Q: How does a small helical binder grip a surface where greasy patches lie among arginines, histidines and other polar groups? The target is a PRD domain-containing protein from Pasteurellaceae.

Target sequence: MDLLLHLELIRQRQLISNEIIEITLRVQHRLHVHWHADLSTNQINMGLIHLAMALGRIRRGYCARPLDRDIFEEIKSTLCFGDILAIHQDILSLIPFDIPDSEQTHLIANWYSLALAQPQILSPIANKSEEPE

Starting binder: MLRKFLKKELKWYIKDVGISDEFVEKMFKEVKKYDRDEIVPVIEEILDENGDYSFEDLAEIVFMLRLILEEDEEEKRKRKRR

Predicted starting complex, target first:
Amino acid sequence: MDLLLHLELIRQRQLISNEIIEITLRVQHRLHVHWHADLSTNQINMGLIHLAMALGRIRRGYCARPLDRDIFEEIKSTLCFGDILAIHQDILSLIPFDIPDSEQTHLIANWYSLALAQPQILSPIANKSEEPE
Amino acid sequence: MLRKFLKKELKWYIKDVGISDEFVEKMFKEVKKYDRDEIVPVIEEILDENGDYSFEDLAEIVFMLRLILEEDEEEKRKRKRR
């Protein structure tokens, strides 16, 4: 899947702006260079398009209903949930506007799906190592 | 597993949008017809057949269906042992 081609087609339908494409590409880059995501899969591209469409909804003044409670509880019960939240918070820092709680449930699920496909993004080195001691 | 989680999410999302199981099966057949790199054209074809759903809702479903199909194909390759 060609991510930029698909984002441009979605932009032509006026569902997202060029600003949102730029944010999405910055998230793609961050996932790759900081979280070690492999960019060659359709799964990561679908997740990035998910992000772009959510941002488009928010900028149009509307948001999705929260993810199903039982599905979200499944995610929260995993041993990796703390790491999923770390990824989520890092990605939120790249987005220059508020994300409603309901949309955040979908984004968290998005990163959970990525972690299932690519467990290496949960590496402790990616999000913790700092401080020379 | 990713496939199992995607199916749960898909099943929930279909109910949230209000799409019938019959129409989802039709969508799945359309997804199988297209090249894996031409997802937006698939969405547009489906939208032309039923304008009651938004491009956005259909896109979410089509992407999940595509990934489930790819996971099925990957599991088949893992079973290629002699």

A: It has to cover the nonpolar patches while leaving nearby polar groups with a partner or with water. Every structure and binding outcome discussed here is a computational prediction, not a measurement.

Q: In the binder's fourth helix, E56 lies against target R57 and forms a salt bridge with target R60. What does E56N do?

A: Predicted binding is much weaker. N56 touches target M53 instead, and binder I39 loses its backbone hydrogen bond to target H6. A short, neutral amide probably cannot replace a carboxylate beside these arginines.

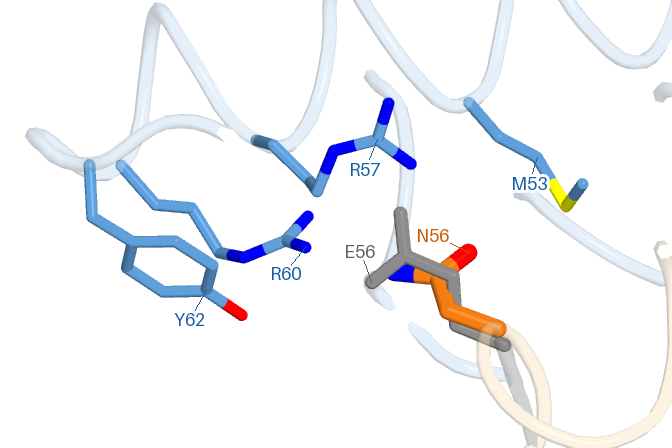
E56N near target M53, R57 and R60, with the old side chain gray, the new one orange and the target blue. The close-ups each come from a single predicted structure, whose polar contacts are dashed; the description keeps to bonds found in a majority of the models.

Q: Binder loop residue D37 touches target M1 and hydrogen-bonds to its backbone. What about D37T?

A: Predicted affinity barely moves, so the starting design remains the current lead. T37 still touches M1 but trades that hydrogen bond for a backbone one to target H6, perhaps an even exchange.

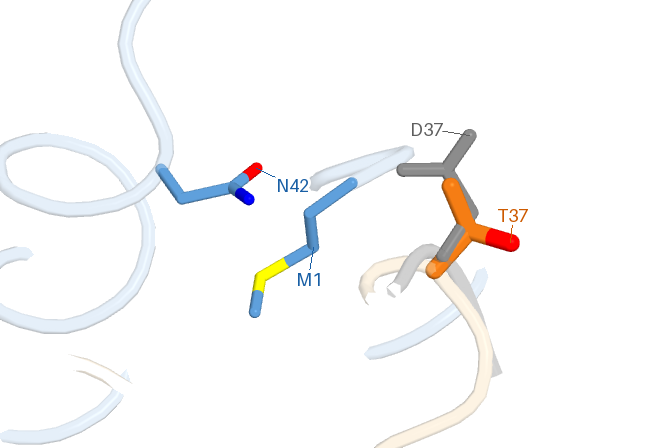
D37T with target M1 and N42.

Q: And D37N, at that same contact with target M1?

A: It too performs like the lead in silico. N37 keeps the M1 contacts and adds a backbone hydrogen bond to target H6. Both variants suggest the charge here is dispensable.

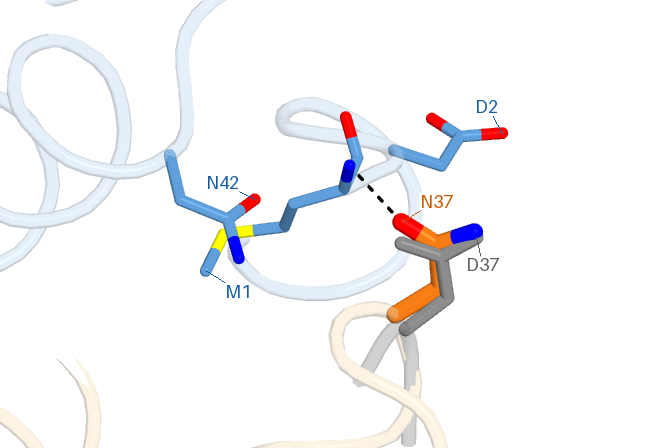
D37N with target M1, D2 and N42.

Q: F5, in the binder's first helix, nestles among target I71, I75, Y112 and L116. How does F5V fare?

A: It is a far poorer predicted binder. The variant has no reliably modelled placement, so its contacts are unknown. Valine is probably too small to fill the hydrophobic patch that the ring covers.

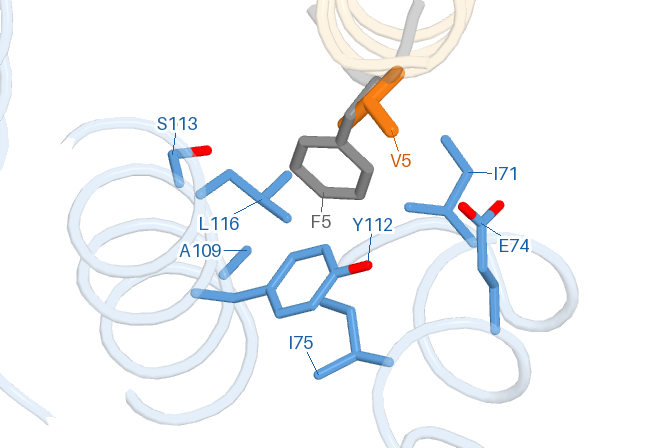
F5V laid onto the earlier design's pose, near target I71, I75, Y112 and L116.

Q: E44, in the binder's third helix, makes a salt bridge with target R13. What follows from E44A?

A: The modelled interaction is about as strong as before. Alanine scarcely reaches R13, so the bridge seems to add little, perhaps because water competes for both charges.

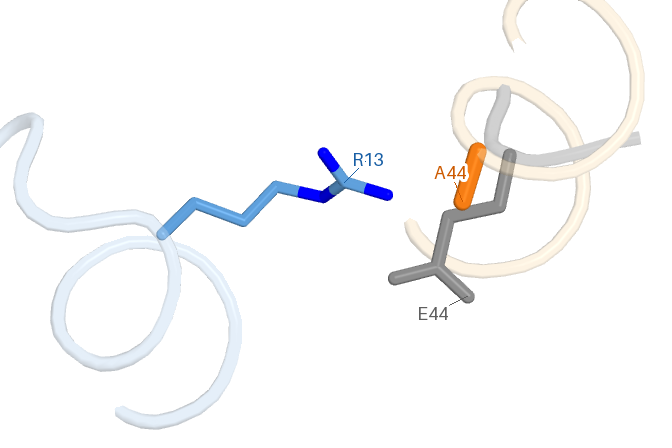
E44A with target R13.

Q: Binder E70, in the fourth helix, touches and hydrogen-bonds to target N42. What if E70K reverses its charge?

A: Predicted binding holds steady. K70 only grazes N42, binder E44 settles against target R13, and binder I39 leaves target M1. The hydrogen bond appears expendable.

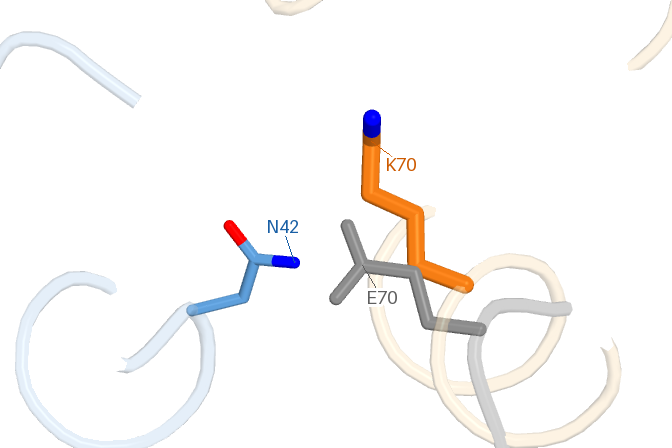
E70K with target N42.

Q: D16, in the binder's first helix, pairs with target R65. Does D16E change anything?

A: Predicted affinity stays level. The longer acid keeps the salt bridge, probably helped by arginine's flexibility, while binder D37 no longer rests against target M1.

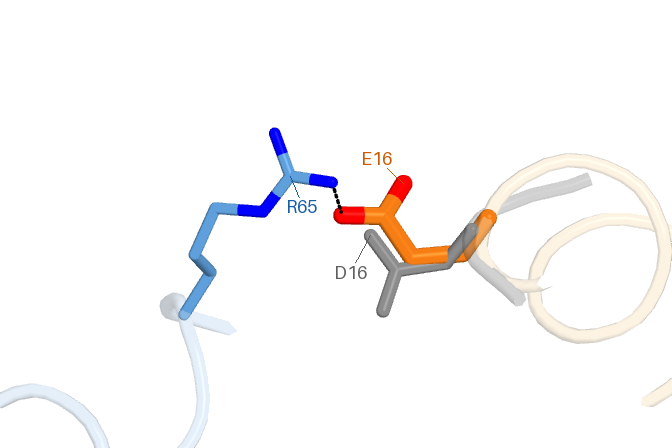
D16E with target R65.

Q: Binder loop residue R36 makes only glancing contact with target N42. What happens with R36A?

A: This variant outperforms the start in silico and becomes the current lead. A36 sits against N42, although binder D37 and I39 stop resting on target M1 and I39 loses its backbone hydrogen bond to target H6. A methyl group may fit here more easily than a long, charged chain.

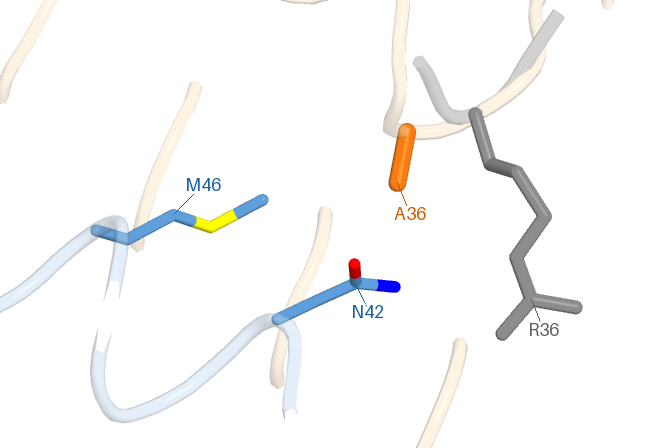
R36A with target N42 and M46.

Q: F28, in the binder's second helix, has no lasting contact with the target. What does F28T do?

A: It matches the R36A lead in silico. T28 also stays clear of the target, which may explain the indifference.

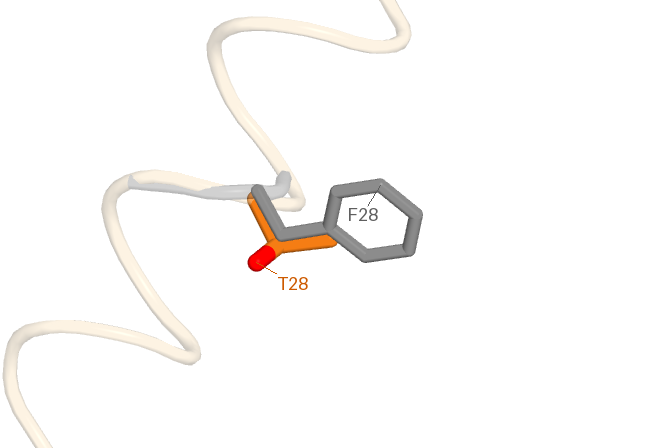
F28T, with no target residue close enough to show.

Q: M64, in the binder's fourth helix, also lacks a steady partner on the target. How about M64F?

A: Predicted binding is essentially unchanged. F64 finds no partner either. Binder Y13 gains a hydrogen bond to target H106 while binder E60 loosens against target H50, shifts that may cancel.

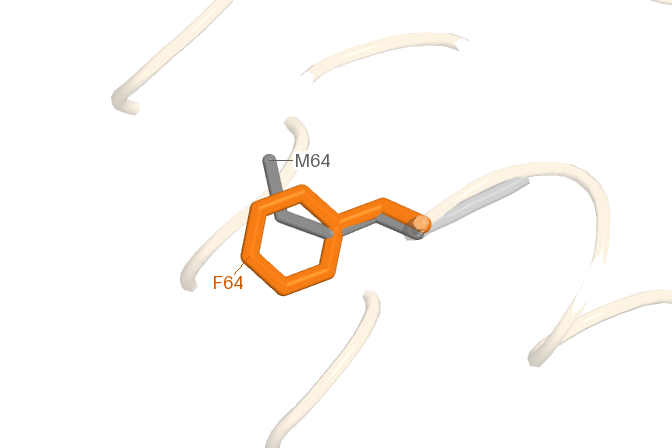
M64F, with no target residue near enough to draw.

Q: Binder E60, in the same helix, lies against target H50 and hydrogen-bonds to it. What is the effect of E60S?

A: The modelled interaction neither strengthens nor weakens appreciably. Serine hardly reaches H50, but binder W12 meets target P66, binder Y13 hydrogen-bonds to target H106, and binder E56 touches target M53. These gains may offset the loss.

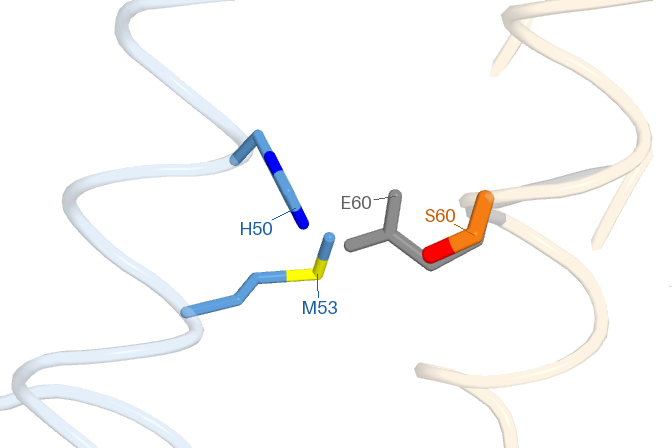
E60S with target H50 and M53.

Q: Back at the salt bridge between binder D16 and target R65, what does D16A do?

A: Predicted affinity is about the same. A16 only brushes R65, and binder W12 now leans on that arginine. Together with D16E, this suggests the bridge is optional.

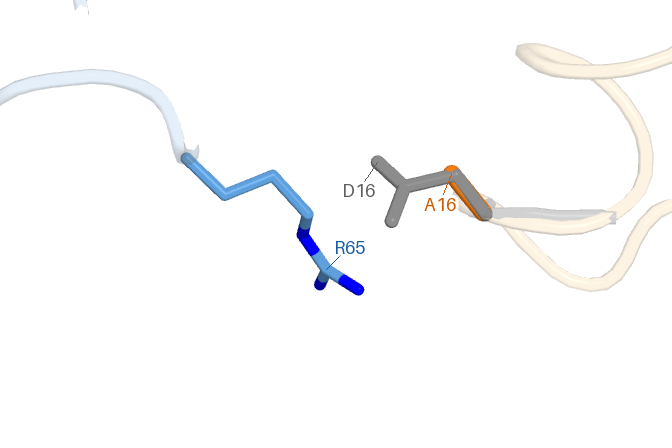
D16A with target R65.

Q: F63, in the binder's fourth helix, rests on target M46 and I49. What comes of F63M?

A: Predicted affinity increases, making R36A/F63M the current lead. M63 keeps the same partners, while binder I39 gains contact with target M1, binder E60 with target M53, and binder L67 with target N42. Flexible methionine may let the helix settle better than a rigid ring does.

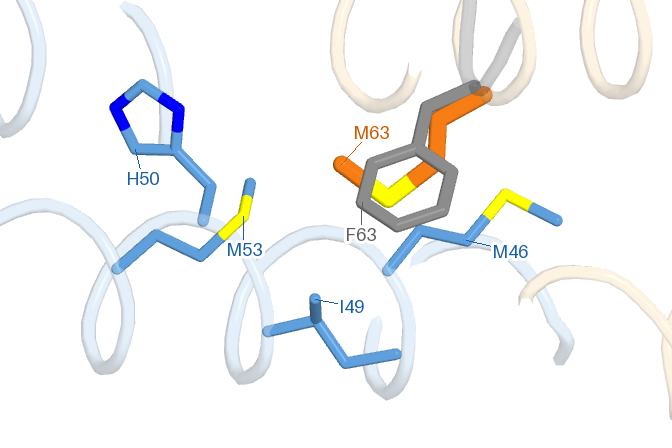
F63M with target M46, I49, H50 and M53.

Q: R82, at the binder's C-terminus, has no regular contact with the target. What about R82N?

A: It ties with the lead in silico. N82 likewise stays off the interface. Binder I39 slips from target M1, a shift the contacts do not explain.

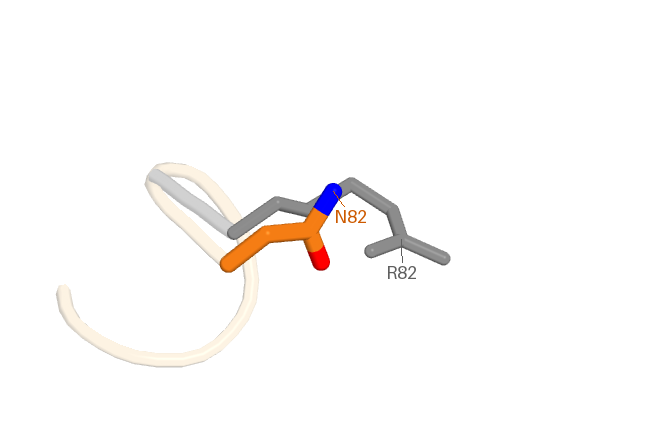
R82N, with no target residue within drawing range.

Q: K4, in the binder's first helix, holds no consistent target contact. How does K4R do?

A: It is a comparable predicted binder. R4 forms a salt bridge with target E74, but binder K8 already pairs with that acid, so another partner may add little.

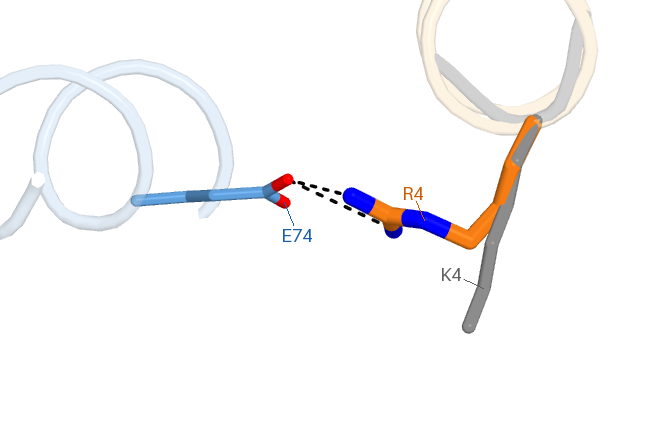
K4R with target E74.

Q: V40, in the binder's third helix, touches target H6 and L9. What does V40Y bring?

A: Predicted binding stays much the same. Y40 lies against target L9 and R13, hydrogen-bonding to R13 and the L9 backbone, but gives up H6. The new contacts may merely replace what is lost.

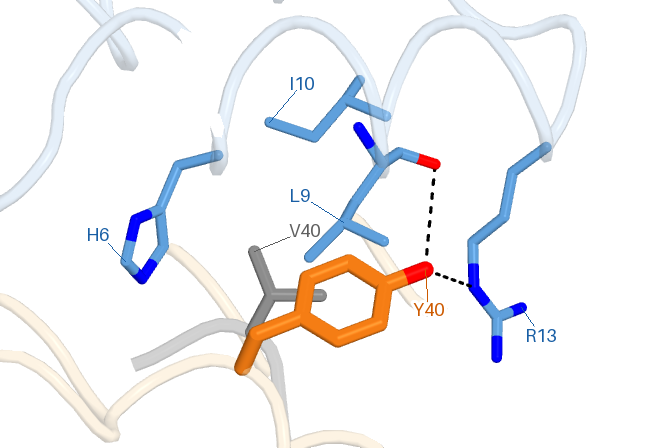
V40Y with target H6, L9, I10 and R13.

Q: Which design comes out best overall?

A: R36A/F63M, which is a better predicted binder than the start and has a confidently modelled interface.

Final binder: MLRKFLKKELKWYIKDVGISDEFVEKMFKEVKKYDADEIVPVIEEILDENGDYSFEDLAEIVMMLRLILEEDEEEKRKRKRR

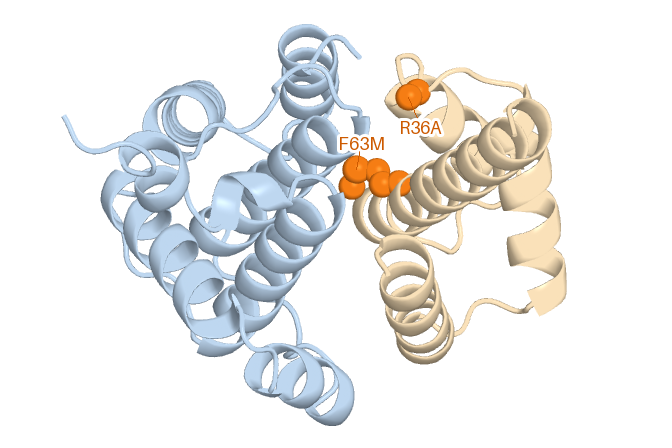
The final complex, with the target pale blue, the binder pale orange and the substituted side chains as orange spheres.

Q: What does this target want from a binder?

A: The predictions favor a large hydrophobic side chain at binder position 5, against target I71, I75, Y112 and L116, and an acid at binder 56, beside target R57 and R60. They prefer methionine to phenylalanine at binder 63, over target M46 and I49, and alanine to arginine at binder 36, next to target N42.

Binder L2, W12, F55, A59 and L67 supply further nonpolar contact, though no variant tests them. Binder positions 16, 37, 40, 44, 60 and 70 tolerate the individual substitutions tried, and extra hydrogen bonds or salt bridges bring no clear predicted gain by themselves. The changes to avoid are shrinking binder F5 to valine and replacing the charge of binder E56 with a short amide.